# Editing a minibinder against a CGNR zinc finger protein

The target is a CGNR zinc finger domain-containing protein from Microbacteriaceae: MNIPHTTATTPVLLDLVNSRLVLAEAIYDELGDDAAASAWLRAHGGSGSTAEVEGARRAREAFVPFLRGEASAEVFEPWLSAMHQSASLADGRLVWSLTADDEHVIGVRALTEWDALQSATGSRIRPCANPECQHFLVDHSKANSRKWHSMDSCGNRMKSRRHYARSKELAS

The starting design is a 63-residue minibinder: GKEEMVATIEEFRQRFEELGVDMEDEVDNMVDLLENEKDEEYRPRAFRMAVAKYSKILAEAAQ

Folding the sequences together gives this model.
């Protein structure tokens, strides 16, 4: 994929893996409703087709456990098999294009972004270190050692979850 | 800002009450989350997710 200067490559990986969260014991899923998922994809530079919606859901199902260390890179085989690279000539130069069908394009874009987030100190994308938290973070800092999506919010979320549980017990 | 986000979620609470939809605990928890989330990236995400979900619940309850 040749992306010299285009908004067609709106970053998708972080938003994809953060598109379904359990926040304070309730589920929020931006890809759960078909119409909402289609709109979400268009906002990320996609077509919003039915195939693309289903492909995005499958890509999320692969990326989330992979980034949590719960699945191996073998989960990406369908996307690796579906991506194609071809060359053309423009202005006397080779121009390389990476393509995939609608079913795989989001996963392929996410894999490209994931690859760009690998560094000498490790991956820059990782889950929040709070085991009760489902957020993923990206650390662009030189140290690449950020553990929490928000230190205060993760601490406050643990305290709020405890308060909520106690309130429900007292109300019964 | 944060204050506007919380106000919007409280408007959803009022609409749920008018339609008899029991969302009190969930709205309380979302308001608390928005008030305590200091990250300028993650607070808007939580808000966006809540607005999308609550809008759909209201639309379905009004049918």
């Amino acid at each position: 994929m040749n992306i010299p200067h285009t908004t067609a490559t709106t970053p998708v990986l972080l938003d994809l893996v953060n598109s379904r969260l359990v926040l304070a014991e309730a589920i929020y899923d931006e890809l759960g409703d078909d119409a909402a998922a289609s709109a979400w994809l268009r906002a990320h530079g996609g077509s919003g087709s039915t195939a693309e919606v289903e492909g995005a859901r499958r890509a999320r199902e692969a990326f989330v456990p992979f980034l949590r260390g719960e699945a191996s890179a073998e989960v990406f085989e369908p996307w690796l098999s579906a991506m194609h690279q071809s060359a053309s000539l423009a202005d006397g130069r080779l121009v390389w294009s990476l393509t995939a069908d609608d079913e795989h394009v989001i996963g392929v874009r996410a894999l490209t972004e994931w690859d760009a987030l690998q560094s000498a100190t490790g991956s820059r994308i990782r889950p929040c270190a709070n085991p009760e938290c489902q957020h993923f973070l990206v650390d662009h800092s030189k140290a690449n050692s950020r553990k929490w999506h928000s230190m205060d919010s993760c601490g406050n979320r643990m305290k709020s979850r405890r308060h909520y549980a106690r309130s429900k017990e007292l109300a019964s | 800002g944060k204050e506007e986000m919380v106000a919007t979620i409280e408007e959803f609470r009022q609409r749920f009450e008018e339609l008899g939809v029991d969302m009190e605990d969930e709205v309380d928890n979302m308001v608390d989350l928005l008030e305590n989330e200091k990250d300028e990236e993650y607070r808007p995400r939580a808000f966006r997710m809540a607005v999308a979900k609550y809008s759909k619940i209201l639309a379905e309850a009004a049918q």

The site centres on target strands bearing Leu21, Leu23 and Tyr28. Around this largely hydrophobic patch lie the target's acidic Asp15 and Asp33, and loops carrying His135, His149 and Ser153. The binder meets it with helices 2 and 3 and the loop between them.

All structures and outcomes here are computed, not measured. Each candidate is made from the best design so far, called the baseline, and compared with it.

## 1. Glu26→Ala

Glu26, on binder helix 2, rests against target Ala26 and hydrogen-bonds to target Tyr28. With alanine in its place, predicted affinity decreases sharply. No reliable bound pose emerges, perhaps because a methyl group cannot replace the carboxylate's bond to the tyrosine.

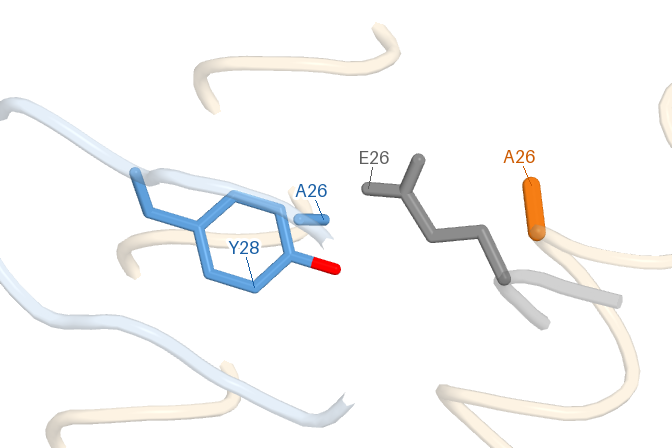
Glu26→Ala, with the old side chain in gray, the new one in orange, and target Ala26 and Tyr28 in blue. Each close-up shows one of several predicted models, with close polar atoms joined by dashes; a bond that most other predictions lack is treated as absent in the text.

## 2. Leu33→Ala

Further along helix 2, binder Leu33 lies against target Leu23. The modelled interface improves, and Ala33 enters the baseline. Alanine still reaches Leu23, so the rest of the leucine appears dispensable, though the contacts do not explain why removing it helps.

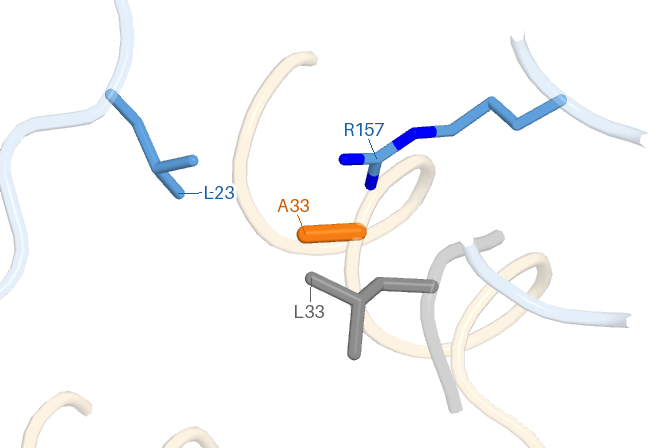
Leu33→Ala beside target Leu23 and Arg157.

## 3. Glu26→Asp

This edit keeps the charge of binder Glu26, which touches target Ala26 and hydrogen-bonds to target Tyr28, while shortening it by one carbon. The modelled interface deteriorates severely, leaving the binder's placement uncertain. Negative charge alone seems insufficient: the carboxylate probably needs glutamate's reach.

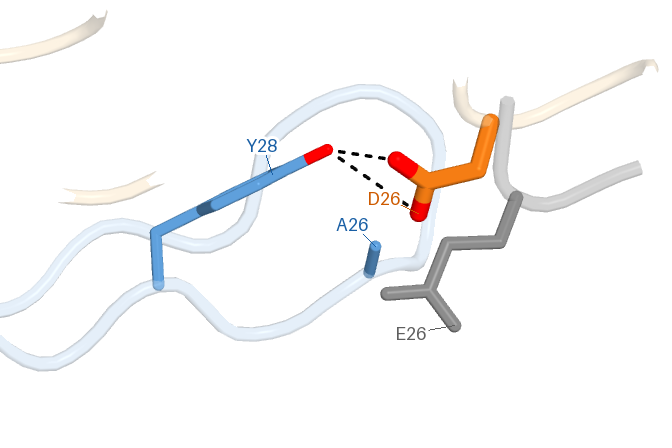
Glu26→Asp with target Ala26 and Tyr28.

## 4. Tyr54→Ile

Tyr54, on binder helix 3, both leans on target Tyr28 and hydrogen-bonds to it. Isoleucine brings a large decrease in predicted affinity, and no dependable pose. It is hydrophobic but has neither a flat ring nor a hydroxyl, so it likely cannot reproduce the pairing between the tyrosines.

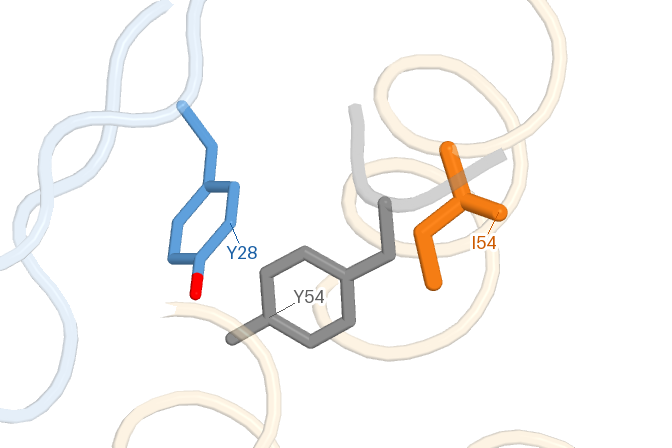
Tyr54→Ile next to target Tyr28.

## 5. Ala46→Leu

Binder Ala46, on helix 3, only grazes target Leu21. Predicted affinity increases with leucine, and the edit is carried forward. The contact with Leu21 remains marginal. A larger nonpolar side chain plausibly suits this hydrophobic neighbourhood, but no clear new contact accounts for the gain.

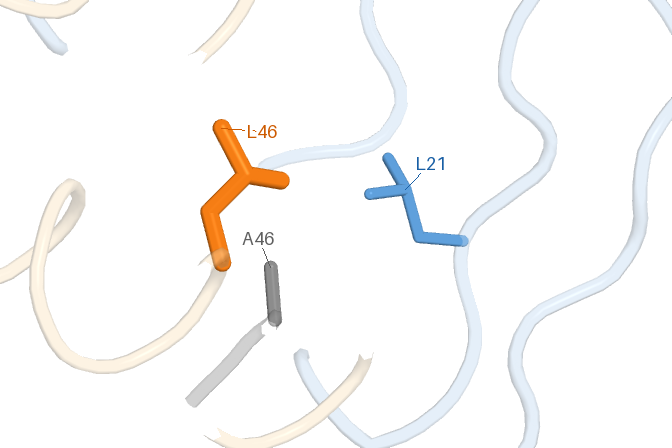
Ala46→Leu near target Leu21.

## 6. Met30→Ile + Ala33→Phe

On binder helix 2, Met30 touches target Leu23 and Tyr28, while Ala33 touches Leu23. Predicted affinity is essentially unchanged, and the baseline stays.

Both new residues keep those partners, but the pose shifts. Binder Tyr42 gains contact with target Leu21, and binder Leu46 with Leu21 and Leu23, while Tyr42 loses its hydrogen bond to the backbone of target Phe136. The extra packing and the lost bond may offset each other.

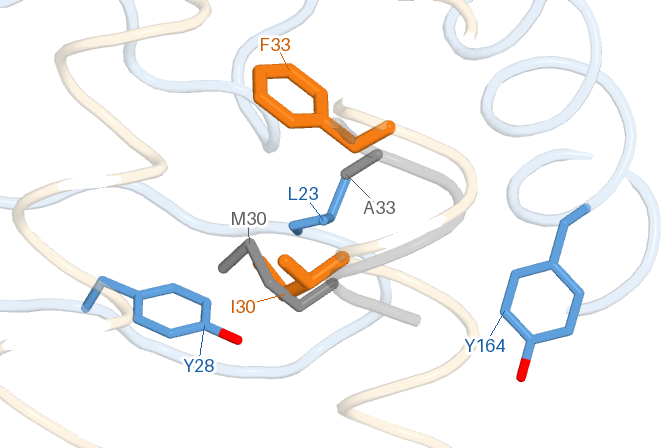
Met30→Ile + Ala33→Phe with target Leu23, Tyr28 and Tyr164.

## 7. Asn29→Ser + Ala33→Phe

Binder Asn29 and Ala33 both meet target Leu23 from helix 2. The modelled interface holds about level, and neither edit is kept.

Serine and phenylalanine still touch Leu23. Binder Asp39 now meets target His149, and binder Tyr42 and Leu46 meet target Leu21, but the bond from Tyr42 to target Phe136 again disappears. Phe33, common to both candidates, may drive this trade. Evidently position 33 can tolerate bulk in some settings.

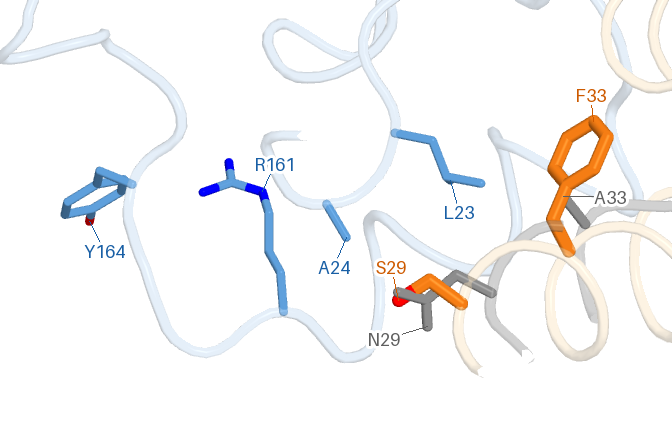
Asn29→Ser + Ala33→Phe with target Leu23, Ala24, Arg161 and Tyr164.

## 8. Glu37→Ala + Lys53→Asp

Glu37, in the binder's loop, hydrogen-bonds to target His149 and Ser153. Lys53, on helix 3, bonds to the backbone of target Ile27 and lies along target Tyr28. Predicted affinity decreases steeply, with no trustworthy pose. Alanine has no polar tip, and aspartate lacks lysine's length and hydrogen-bond donor, so either edit or both could be responsible.

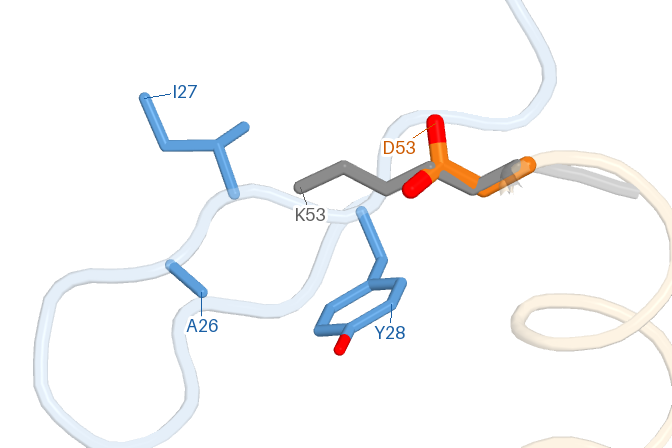
Lys53→Asp, overlaid on the earlier design's pose, with target Ala26, Ile27 and Tyr28.

## 9. Asp39→Leu

Binder Asp39 sits in the loop, where it only brushes target His149 and Ser150 in the baseline. The modelled interface deteriorates greatly, and the binder cannot be placed reliably. Such light contacts do not explain the loss. Aspartate may support the loop's shape or complement target Arg146, its salt-bridge partner in the starting design.

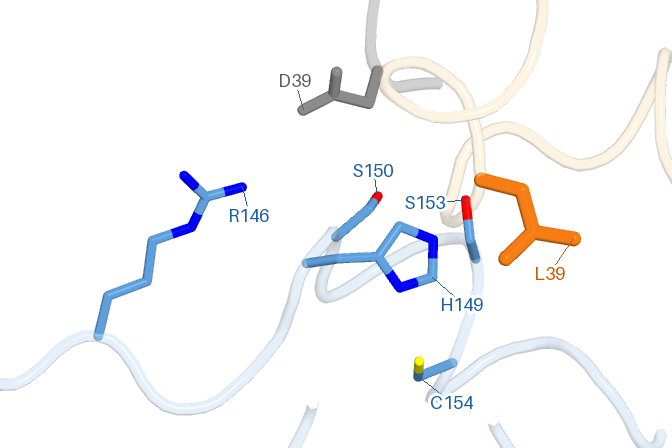
Asp39→Leu, overlaid on the earlier design's pose, near target Arg146, His149, Ser150 and Ser153.

## 10. Tyr54→Ile

This edit recurs on a baseline that now carries Leu46, with binder Tyr54 still touching and hydrogen-bonding to target Tyr28. Once more predicted affinity decreases sharply and the pose is unresolved. The gain at position 46 apparently cannot compensate for losing the tyrosine.

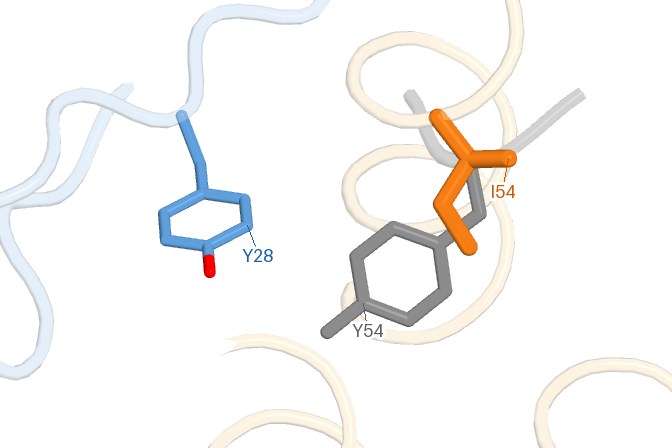
Tyr54→Ile and target Tyr28.

## 11. Lys53→Met

Binder Lys53 runs alongside target Tyr28 and bonds to the backbone of target Ile27. With methionine, the modelled interface deteriorates markedly.

Met53 still touches Tyr28 but makes no backbone bond, and binder Glu26 loses its hold on target Ala26 and Tyr28. Lysine's charged tip may therefore both anchor the strand and help position Glu26.

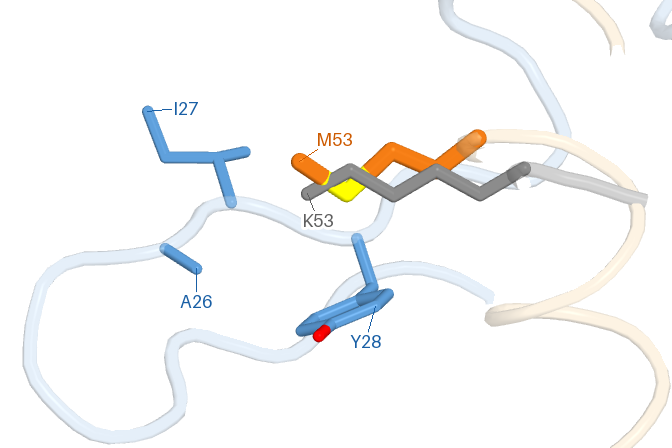
Lys53→Met with target Ala26, Ile27 and Tyr28.

## 12. Glu17→Lys + Asp28→Ser

Glu17, on binder helix 1, has no lasting contact with the target, while Asp28, on helix 2, touches target Tyr164. Predicted affinity increases, and both edits join the baseline.

Neither new residue consistently meets the target, although binder Leu46 now settles against target Leu21. The pair makes the binder less negative, which might suit a site with several acidic residues. The contacts leave the cause open, and neither edit can be credited alone.

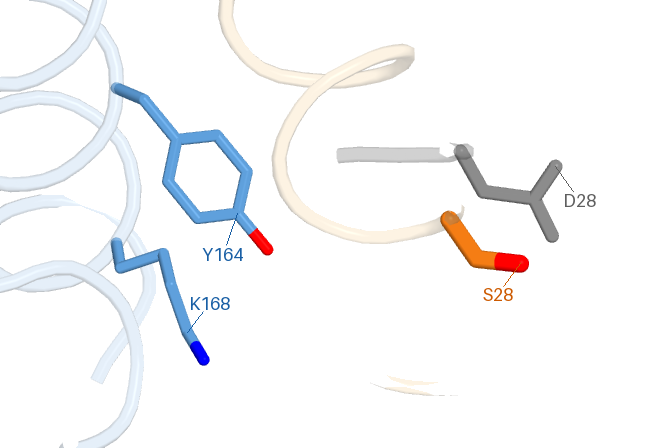
Asp28→Ser with target Tyr164 and Lys168.

## 13. Ala33→Gln + Leu46→Phe

Binder Ala33 and Leu46 rest on target Leu23 and Leu21, respectively. When both are enlarged, predicted affinity decreases.

Gln33 retains Leu23, and Phe46 reaches target His135 as well as Leu21. However, binder Met30 parts from Leu23, and binder Asp39 from target Ser150. Added bulk may displace these neighbours, or glutamine's amide may be a poor match for the nonpolar patch.

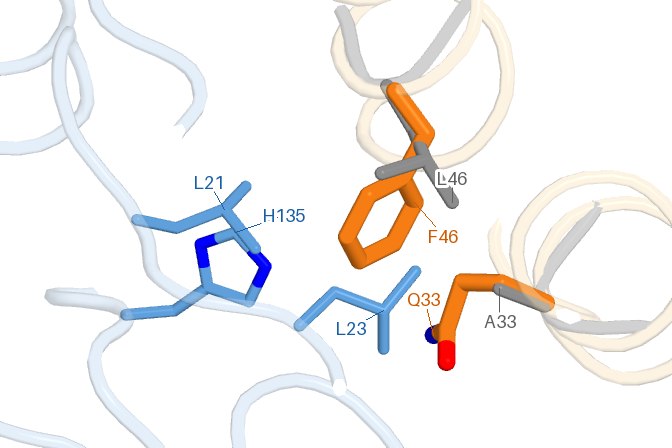
Ala33→Gln + Leu46→Phe, with the old binder overlaid on the new pose, near target Leu21, Leu23 and His135.

## 14. Asn29→Glu + Lys56→Tyr

Binder Asn29 touches target Leu23, and Lys56, on binder helix 3, forms a salt bridge with target Asp33. The result is a large deterioration in the modelled interface.

Glu29 meets target Ala24 instead, and Tyr56 merely skims Asp33. Binder Asp39 swaps target Ser150 for a salt bridge to target Arg146, and binder Leu46 loses target Leu21. Removing the Lys56 charge pair is a plausible cause, though Glu29 may contribute.

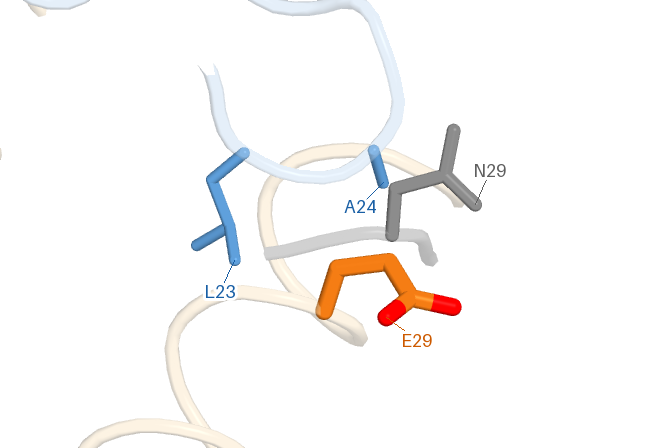
Asn29→Glu beside target Leu23 and Ala24.

## 15. Met49→Gln + Tyr54→Ser

From helix 3, binder Met49 spreads across target Ser19, Arg20, Leu21, Tyr28 and Glu30, while binder Tyr54 pairs with Tyr28. Predicted affinity decreases drastically, and no convincing pose remains. Both edits remove nonpolar surface from the centre of the interface. Since replacing Tyr54 alone is already costly, this says little about Met49 itself.

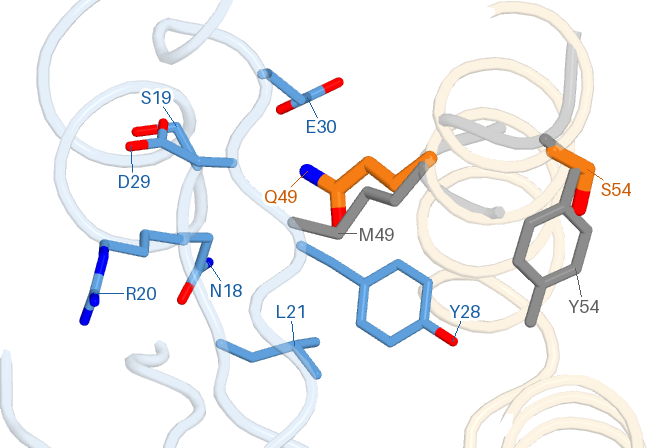
Met49→Gln + Tyr54→Ser, overlaid on the earlier design's pose, with target Ser19, Arg20, Leu21, Tyr28 and Glu30.

## 16. Glu37→Thr + Ala50→Leu

Binder Glu37 bonds to target His149 and Ser153, and Ala50, on binder helix 3, lightly touches target Tyr28. Here the modelled interface deteriorates severely.

The pose shifts, leaving Thr37 just brushing target Leu23 and Leu50 without a stable partner. Binder Tyr42 picks up target Leu21, Leu23 and a hydrogen bond to His135, but binder Glu26 loses target Ala26 and Tyr28. Threonine is probably too short for glutamate's bonds, and leucine may crowd the space near Tyr28.

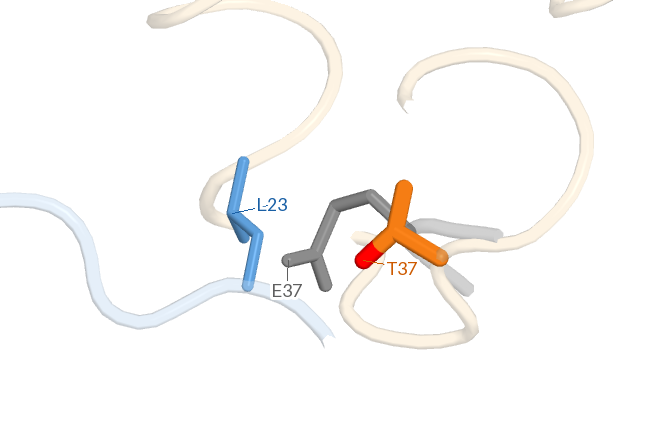
Glu37→Thr, with the old binder overlaid on the new pose, near target Leu23.

## 17. Lys53→Leu

Leucine replaces the binder lysine that lies against target Tyr28 and bonds to the backbone of target Ile27. Predicted affinity decreases by a wide margin.

As with methionine, the Tyr28 contact survives while the backbone bond and binder Glu26's contacts vanish. Binder Asn29 gains target Ala24, to little apparent benefit. Hydrophobic contact alone seems inadequate at position 53.

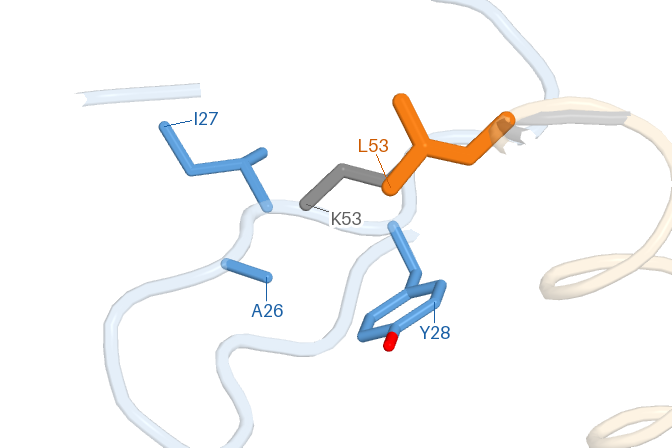
Lys53→Leu, with the old binder overlaid on the new pose, beside target Ala26, Ile27 and Tyr28.

## 18. Lys38→Ile + Ala50→Tyr

In the binder's loop, Lys38 touches target Asp152 and bonds through its backbone to target Ser153. Binder Ala50 sits at the edge of target Tyr28. The modelled interface deteriorates greatly, with no reliable pose. Branched, uncharged isoleucine could disturb the loop beside Asp152, or tyrosine could overfill position 50, but their effects cannot be separated.

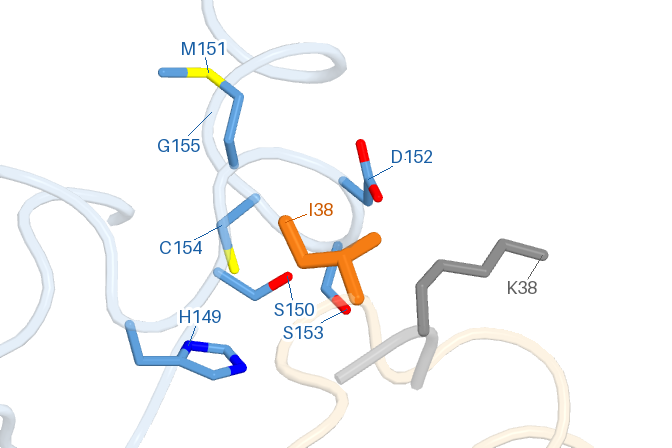
Lys38→Ile, overlaid on the earlier design's pose, with the target stretch from His149 to Gly155.

## What the target wants from a binder

The best design is candidate 12, which carries Glu17→Lys + Asp28→Ser + Leu33→Ala + Ala46→Leu and has far higher predicted affinity than the start.

Its sequence is: GKEEMVATIEEFRQRFKELGVDMEDEVSNMVDALENEKDEEYRPRLFRMAVAKYSKILAEAAQ

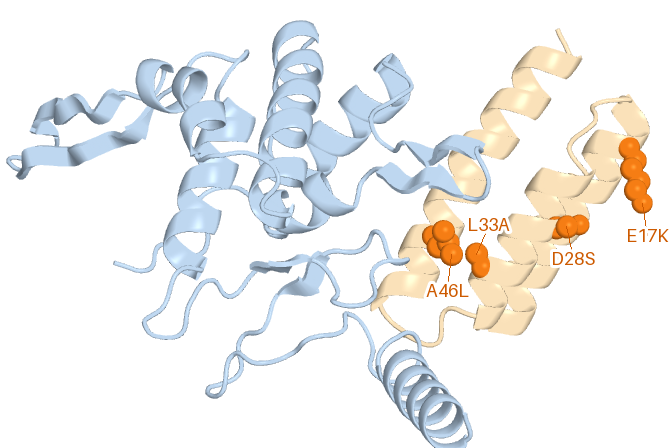
The final complex, with the target in pale blue, the binder in pale orange and side chains that differ from the start as orange spheres.

Above all, the predictions favor keeping binder Glu26, Lys53 and Tyr54 around target Tyr28: a long acid, a long hydrogen-bond donor and a ring with a hydroxyl. Every replacement tried at these positions is very costly. Beside them, the favored binder face is nonpolar, with Met30 and Ala33 on target Leu23, and Leu46 and Met49 on target Leu21.

In the binder's loop, the predictions favor Asp39 over leucine and, on the weaker evidence of paired edits, Glu37 and Lys38 facing the target's His149 to Ser153 stretch. Paired edits likewise support a small binder residue at 50 and a positive one at 56, opposite target Asp33. The final model also has binder Tyr42 bonding to the backbone of target Phe136 and binder Arg45 bridging to target Asp15, though neither is tested by an edit.

The predictions argue against shortening the polar anchors or exchanging them for purely hydrophobic side chains, and extra bulk at 33, or beyond leucine at 46, brings no gain in the combinations tried. They favor leaving the hydrogen bonds and salt bridges of the core intact while adjusting the nearby packing and, possibly, the surface charge.